# Mutating a minibinder against an LpdD-like protein

The starting design was an 89-residue minibinder that paired its first strand with the target's N-terminal strand and laid its first helix against the target's C-terminal helix. The target was an LpdD-like chaperone-like domain-containing protein, possibly a single domain of it. All structures and binding outcomes here were computed, and none was measured.

Target sequence: MIVVEEGRYGVFLKHIKVGDDLVVIIGGGEKEHIGSVSLMDGKLKTINRDNHKDYVISEYAAKLIYEKIKKPVLVICGIHIDNAKKEEIDILVNNAKKCIELFLMKGGEL

Starting binder: MKKELLPKVIIEEDGQIVRINGYKIGDKITWRVLYEAKDPKEKITPKIVDKLKKMAKFLKGDGFKPPTKKFSKDKNGNPVLEITYKQIN

Predicted structure:
């Protein structure tokens, strides 16, 4: 598990192997949830909940991780702060990208 | 000079924990990388040193000079690497 920051701006990344495939969970903010799900197996497919921008992160992560490991990856993203301001969203997105970068530096290792 | 704290990073895998804390004073950034091994008898080896350097490299900005490195242990004997860079921008 990778964690960047603490409290309301904290973001975590967990991963689970499914055979040779990968599930990645990115969550944080005040209370994590499921906001978007992106599957990349050579073609990107996303299911996004209404009023959530988690697909920006889940699609980004799914593409980058797939390019590294060349195996199917499912990314679940759920970062939430009630009535988040743009500045708060930017902090959370940046912290989520940091989690993904740290994960990729480990070689996408499982 | 004012000490500016950077975002904390925790990496946990296979019962091993890497804690990364950073701070900035003036144009210098210091990363403190703590390695908490599952086995307390684990010694500082080239493999652990290389792992710490890779984590610190990822968290640094580019600089003009090689970083200053300081190895130590915390009060529990866990390996600590402090790496200081002079920030160029």
């Amino acid at each position: 598990m990778i964690v960047v920051e603490e409290g309301r701006y904290g973001v975590f990344l967990k991963h689970i192997k499914v055979g040779d495939d990968l599930v990645v969970i990115i969550g944080g903010g005040e209370k994590e949830h499921i906001g978007s799900v992106s599957l990349m197996d050579g073609k990107l497919k996303t299911i996004n909940r209404d009023n959530h921008k988690d697909y920006v992160i889940s699609e980004y992560a799914a593409k980058l991780i797939y390019e590294k490991i060349k195996k199917p990856v499912l990314v679940i993203c759920g970062i939430h702060i009630d009535n988040a301001k743009k500045e708060e969203i930017d902090i959370l997105v940046n912290n989520a990208k940091k989690c993904i970068e740290l994960f990729l530096m480990k070689g996408g290792e499982l | 000079m004012k000490k500016e704290l950077l975002p904390k990073v925790i990496i946990e895998e296979d019962g091993q924990i890497v804690r990364i804390n950073g701070y900035k004073i003036g144009d210098k950034i210091t990363w403190r990388v703590l390695y908490e091994a599952k086995d307390p008898k684990e010694k500082i080896t080239p493999k652990i040193v290389d792992k710490l350097k890779k984590m610190a490299k990822f968290l640094k900005g580019d600089g003009f000079k090689p970083p200053t490195k300081k190895f130590s242990k915390d009060k529990n004997g866990n390996p600590v690497l402090e790496i200081t860079y002079k920030q160029i921008n």

Target residues are labelled as such throughout, and all others belong to the binder. Lys8, Ile10 and Glu12 formed backbone hydrogen bonds with target Glu5, Val3 and Met1, respectively. Between them, Val9 rested on target Leu102, and Ile11 on target Ile2 and Lys106. Salt bridges joined Lys8 to target Glu6 and Glu13 to target Lys106. From the helix, Met55 touched target Met105, while Phe58 covered target Glu101, Leu102 and Met105.

Each variant was built from, and compared with, the best design so far, called the incumbent.

## Variant 1: Lys8His, Glu13Met, Phe58Gln

These mutations replaced the salt-bridge partners of target Glu6 and Lys106, along with the ring covering target Leu102. Predicted binding dropped, and the starting design stayed. No reliable pose emerged, so the cause was uncertain, although losing both charge pairing and nonpolar cover was plausibly costly.

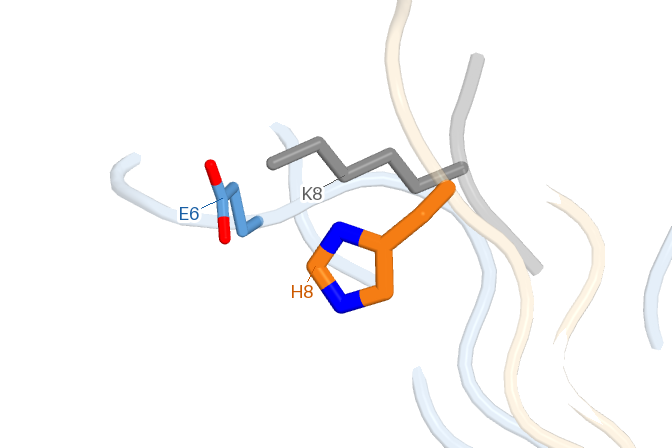
Lys8His beside target Glu6, with the old side chain gray, the new one orange and target residues blue. Here and below, any dashes link polar atoms that lie close in one sampled model; the description keeps to bonds found in a majority of the models.

## Variant 2: Glu12Pro, Lys54Glu

Glu12 had bonded to the backbone of target Met1, while Lys54 grazed target Met105. The sequence containing both mutations was predicted to bind more loosely and was discarded. It could not be placed with confidence. Proline lacks an amide hydrogen and fits poorly in strands, so it may have disturbed the pairing.

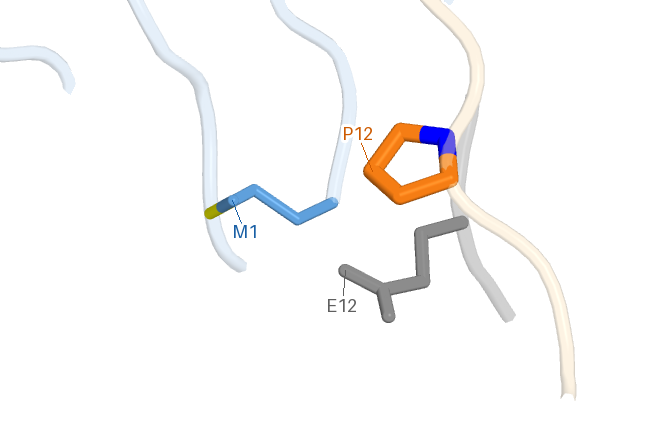
Glu12Pro beside target Met1.

## Variant 3: Ile10Thr, Glu13Asp, Phe58Met

Ile10 had paired with target Val3, Glu13 with target Lys106, and Phe58 lay on the target helix. This variant was modelled as an about equally effective binder, leaving the incumbent in place. Thr10 kept the backbone bond, while Asp13 lost the salt bridge and merely brushed target Leu110. Met58 still covered target Leu102 and Met105, suggesting that a long nonpolar chain could stand in for the ring.

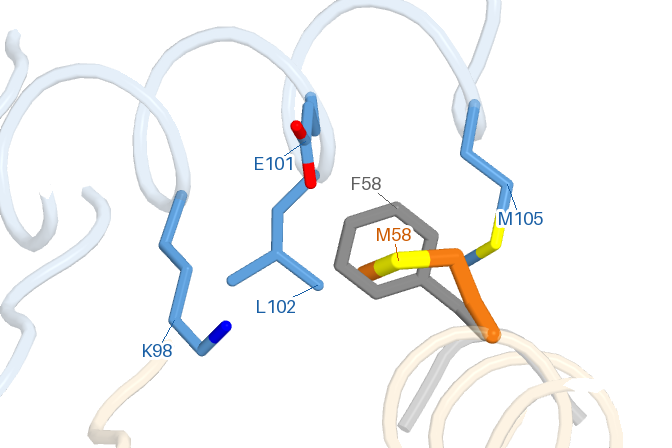
Phe58Met with target Lys98, Glu101, Leu102 and Met105.

## Variant 4: Lys8Phe, Glu12Met

Lys8 had engaged target Glu5 and Glu6, and Glu12 target Met1. The computed verdict on making both hydrophobic was an impaired binder, which was not kept. Its position on the target was uncertain, but phenylalanine offered no charge to complement target Glu6.

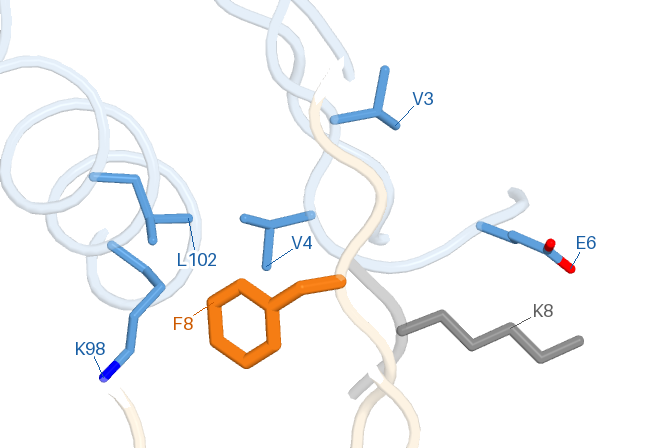
Lys8Phe, overlaid on the earlier design's pose, with target Val4, Glu6 and Lys98.

## Variant 5: Pro7Glu, Glu12Asp, Phe58Val

Pro7 had lightly touched target Val4 and Glu5, Glu12 paired with target Met1, and Phe58 covered the target helix. Predicted binding under these mutations was severely impaired, and the incumbent stood. No dependable pose remained. Repulsion between Glu7 and target Glu5 was one possible cause, and the short reach of Val58 another.

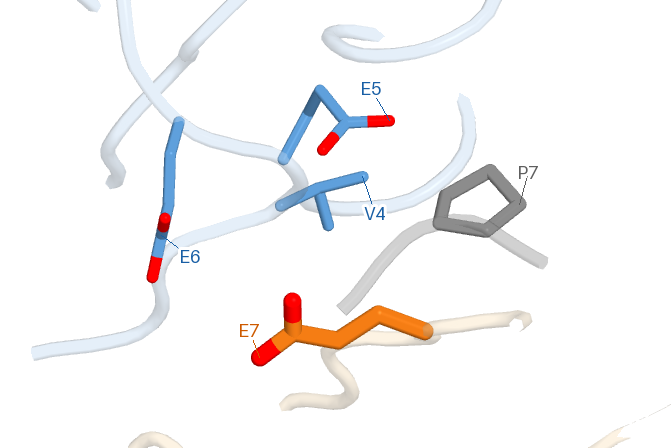
Pro7Glu, overlaid on the earlier design's pose, with target Val4, Glu5 and Glu6.

## Variant 6: Ile11Tyr, Glu12Trp, Met55Leu

Ile11 had sat against target Ile2 and Lys106, Glu12 beside target Met1, and Met55 on target Met105. The combination was instructive because it impaired predicted binding, and it was dropped. Without a trustworthy pose, crowding of the paired strands by the neighboring aromatic rings was only a conjecture.

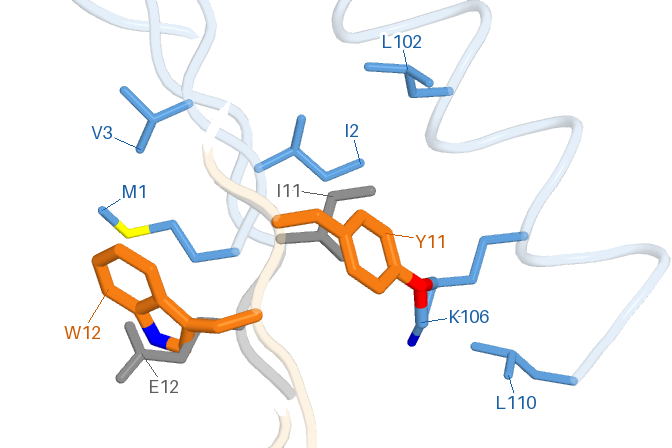
Ile11Tyr and Glu12Trp with target Met1, Ile2, Leu102 and Lys106.

## Variant 7: Pro7Lys, Glu12Asp

Pro7 had only skimmed target Val4 and Glu5, and Glu12 held target Met1 through its backbone. Predicted binding rose sharply, and this variant became the incumbent.

Lys7 packed against target Glu5 and formed a salt bridge with it, despite lying near the like-charged target Lys98. Asp12 kept the backbone bond. The helix also gained contacts: Lys51 hydrogen-bonded to the backbone of target Lys106 and touched target Leu110, while Met55 reached target Leu102. Replacing a strand proline with a complementary charge probably helped, though neither mutation was tested alone.

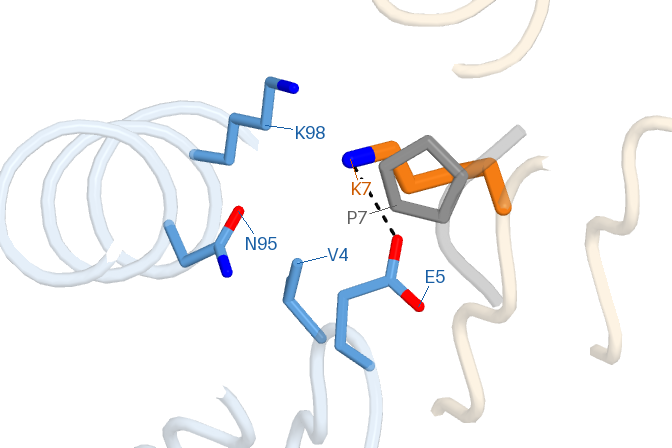
Pro7Lys with target Val4, Glu5, Asn95 and Lys98.

## Variant 8: Leu6Ala, Lys7Gly, Ile48Gly

Leu6 had grazed target Glu5, Lys7 formed a salt bridge with it, and Ile48 rested on target Leu110. The trimmed sequence was predicted to bind far more loosely and was rejected. It had no reliable placement. Glycine removes packing surface and favors flexibility, so both strand and helix may have loosened.

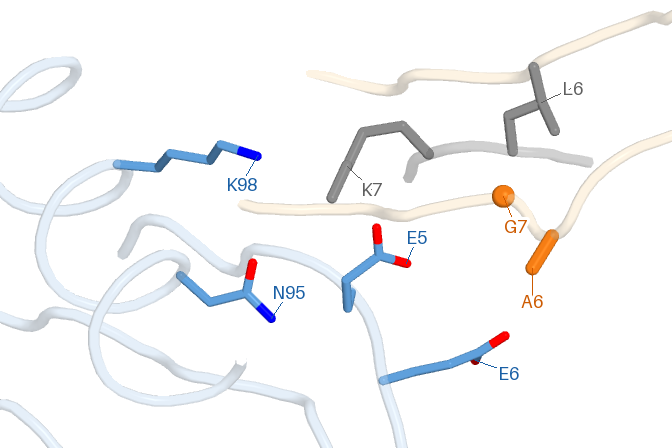
Lys7Gly and Leu6Ala, overlaid on the earlier design's pose, with target Glu5, Glu6 and Lys98.

## Variant 9: Lys8His, Gln16Arg

Lys8 had paired its charge with target Glu6, and Gln16 just reached target Leu110. This variant was modelled as a much weaker binder and was set aside. His8 kept the backbone bond to target Glu5 but met target Glu6 with a hydrogen bond in place of the salt bridge. Arg16 made no lasting contact, and Lys51 left target Leu110. Either end of the interface could have accounted for the loss.

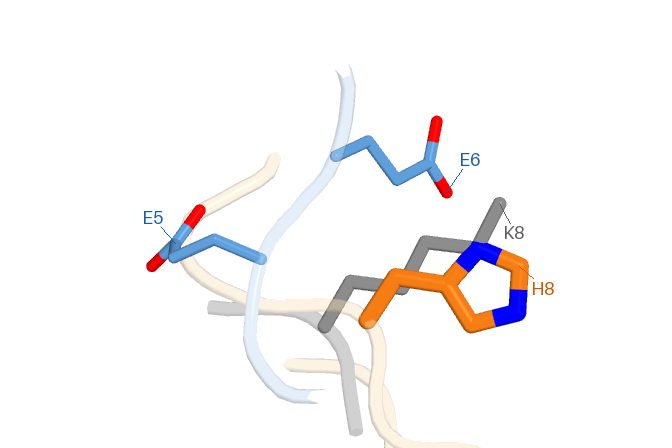
Lys8His with target Glu5 and Glu6.

## Variant 10: Lys8Trp, Ile11Val

Lys8 had held target Glu5 and Glu6, while Ile11 touched target Ile2 and Lys106. The computed verdict was a greatly impaired binder, so the incumbent remained. Trp8 turned to target Val4 and Lys98, and Val11 made a backbone bond with target Met1, previously the partner of Asp12. This suggested that the strands had slipped out of register.

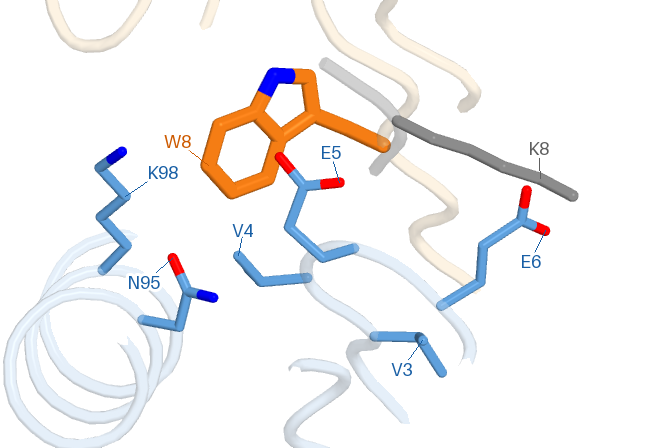
Lys8Trp with target Val4, Glu5, Glu6 and Lys98.

## Variant 11: Ile10Thr, Asp14Pro, Thr84Val

Ile10 had paired with target Val3, whereas Asp14 in a loop and Thr84 in the fifth strand had no persistent target contact. Predicted binding under these mutations was improved, and all three were carried forward. Thr10 retained the backbone bond, and Pro14 and Val84 stayed off the target. These contacts did not explain the gain, although proline might have stiffened the loop.

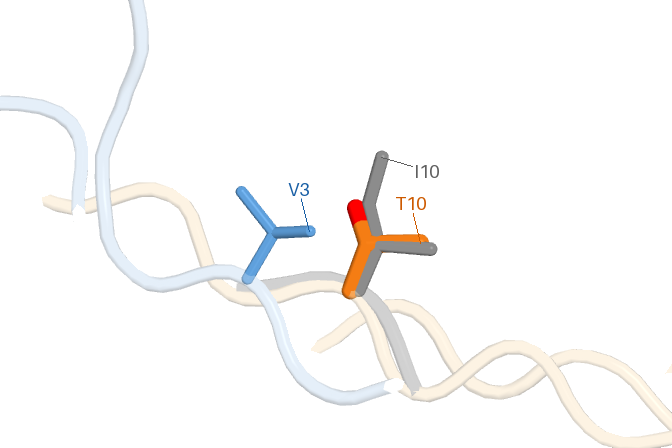
Ile10Thr beside target Val3.

## Variant 12: Gln16Tyr, Lys51Asn, Leu59Val

Gln16 and Lys51 had touched target Leu110, with Lys51 also bonding to the backbone of target Lys106 and Glu109. Leu59 lay on target Leu102. The set merited attention because it impaired predicted binding, and it was not retained. All three positions kept their packing partners, but Asn51 made neither hydrogen bond. Lys7 also lost its salt bridge and Lys8 its packing against target Glu6, perhaps reflecting a shift of the whole binder.

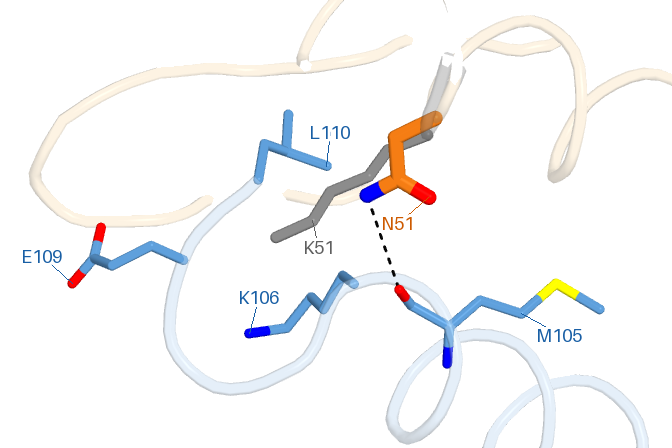
Lys51Asn with target Met105, Lys106, Glu109 and Leu110.

## Variant 13: Val9Ile, Lys51Tyr, Phe58Ile

Val9 had contacted target Val4 and Leu102, Lys51 held the target's C-terminal end, and Phe58 spanned target Lys98, Glu101, Leu102 and Met105. Predicted binding dropped steeply, leaving the incumbent unchanged. Tyr51 leaned on target Met105 and Lys106, while Ile9, Ile58 and Leu59 all lost target Leu102. Uncovering that leucine was a likely cause, since branched isoleucine cannot reach as far as phenylalanine.

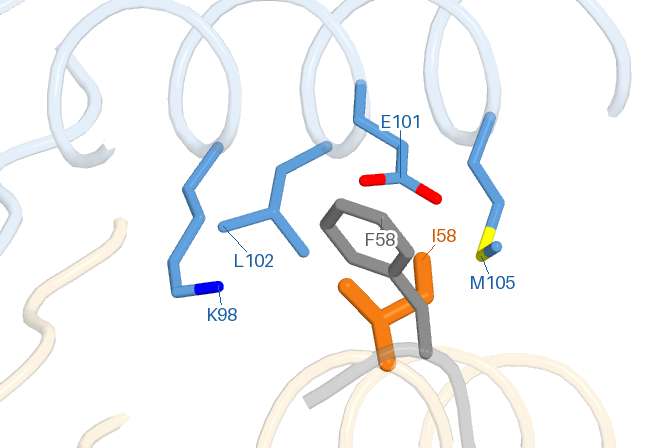
Phe58Ile with target Lys98, Glu101, Leu102 and Met105.

## Variant 14: Glu13Asp, Thr30Ser, Lys54Arg

Glu13 had bonded to the backbone of target Met1 and formed a salt bridge with target Lys106. Thr30, in the third strand, lay off the interface, and Lys54 grazed target Met105. The sequence containing these mutations was predicted to bind more tightly and became the incumbent. The new residues reproduced the old contacts, leaving the gain unexplained. Lys7 lost its salt bridge to target Glu5, so that interaction appeared dispensable.

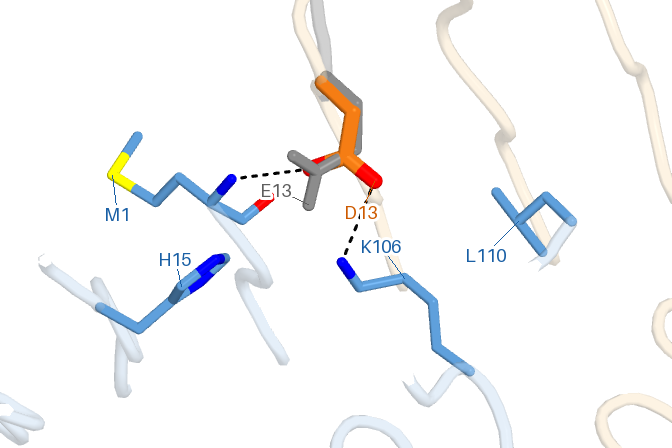
Glu13Asp with target Met1, His15, Lys106 and Leu110.

## Variant 15: Gly15Asn, Ile25Lys, Phe58Tyr

Gly15 in a loop and Ile25 in the second strand had no regular target partners, while Phe58 covered the target helix. This variant was modelled as a comparably effective binder and was not adopted. Tyr58 kept all of phenylalanine's partners, although Val9 lost target Val4. The ring apparently tolerated an added hydroxyl.

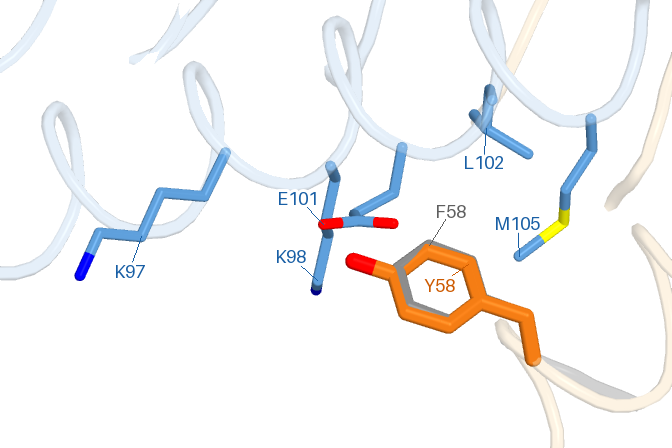
Phe58Tyr with target Lys98, Glu101, Leu102 and Met105.

## Variant 16: Asp12Ser, Ile48Ala, Leu59Gln

Asp12 had paired with target Met1, Ile48 touched target Leu110, and Leu59 target Leu102. The computed verdict was a severely impaired binder, which was discarded. Ser12 and Ala48 kept their contacts, but Gln59 only skimmed target Lys98 and Leu102. Val9 also lost target Val4, and Asp13 its bond to target Met1. A polar amide on the hydrophobic patch was a plausible cause, though it was not tested alone.

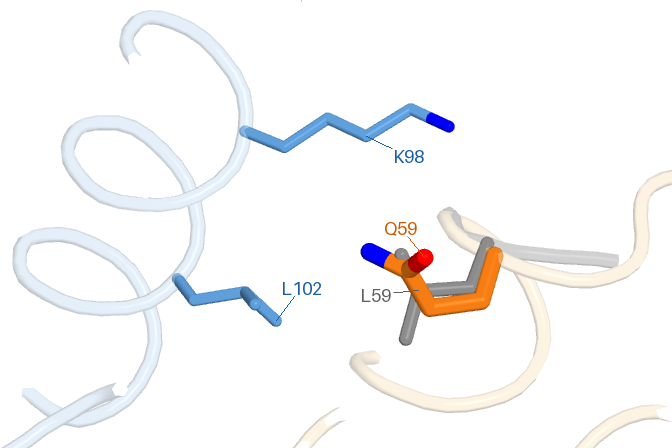
Leu59Gln with target Lys98 and Leu102.

## Variant 17: Thr10Arg, Lys47Tyr, Lys51Ile

Thr10 had paired with target Val3, helical Lys47 had no stable partner, and Lys51 held target Lys106 and Leu110. Predicted binding under these mutations was roughly preserved, and the incumbent stayed. Arg10 kept the backbone bond and added packing against target Val3, while Tyr47 remained unengaged. Ile51 still touched target Leu110, so its lost hydrogen bond was presumably minor or compensated.

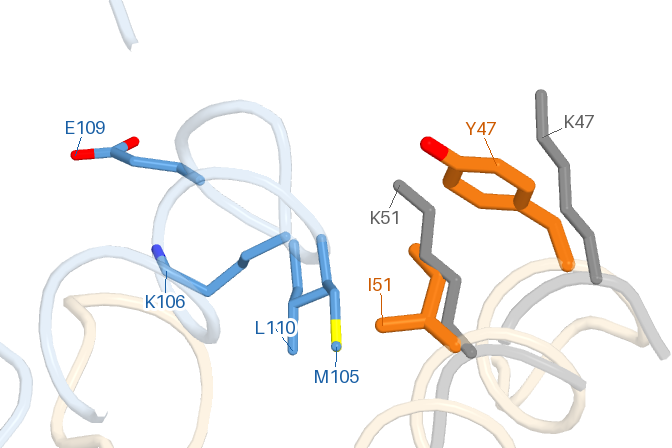
Lys51Ile and Lys47Tyr with target Met105, Lys106, Glu109 and Leu110.

## Variant 18: Lys8Glu, Ile11Val, Ile48His

Lys8 had complemented target Glu6, Ile11 touched target Ile2 and Lys106, and Ile48 target Leu110. These mutations were worth noting because they impaired predicted binding, and they were rejected. Glu8 kept its backbone bond but placed a negative charge beside target Glu6. Val11 retained its packing, His48 lost target Leu110, and Asp13 lost its bond to target Met1. Repulsion and the lost contacts probably both contributed.

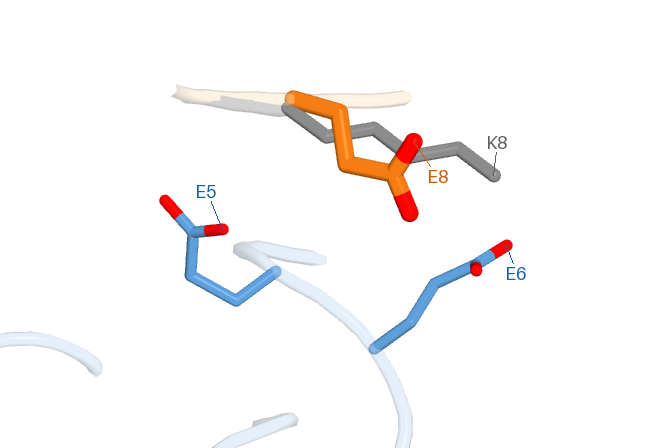
Lys8Glu with target Glu5 and Glu6.

## The final design

Variant 14 was the best overall, with a confidently modelled interface and far better predicted binding than the start. It carried Pro7Lys, Ile10Thr, Glu12Asp, Glu13Asp, Asp14Pro, Thr30Ser, Lys54Arg and Thr84Val.

Final binder: MKKELLKKVTIDDPGQIVRINGYKIGDKISWRVLYEAKDPKEKITPKIVDKLKRMAKFLKGDGFKPPTKKFSKDKNGNPVLEIVYKQIN

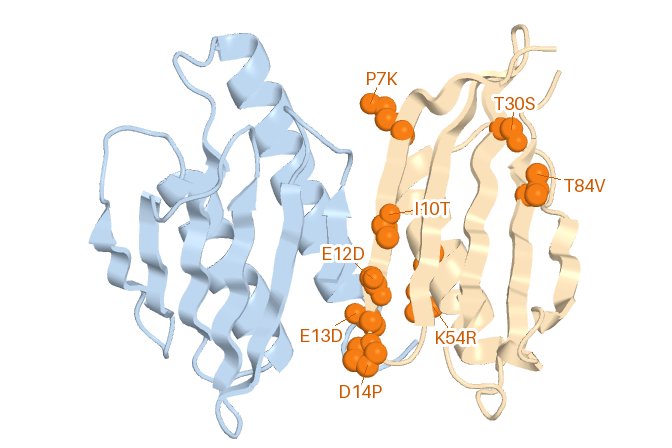
The final complex, with the target pale blue, the binder pale orange and side chains that differ from the start as orange spheres.

## What this target wants from a binder

The predictions favored a strand whose positions 8, 10 and 12 paired with the backbone of target Glu5, Val3 and Met1. Position 10 accepted isoleucine, threonine or arginine, whereas every variant that replaced Lys8, the partner of target Glu6, fared worse. Lys7 and Asp12 together brought the largest predicted gain. Val9 and Ile11 supplied nonpolar packing, and an acid at position 13 complemented target Lys106.

On the helix, the predictions favored hydrophobic cover for target Leu102 and Met105, provided by Met55, Leu59 and a large side chain at position 58, where phenylalanine, tyrosine and methionine all served. Gln16, Ile48 and Lys51 gathered around target Leu110.

Because mutations came in groups, the warnings remain inferences. The predictions disfavored acids at positions 7 and 8, aromatic rings at 8 and 11, proline or glycine in the pairing strand, valine or isoleucine at 58, a polar residue at 59, and small or polar residues at 48.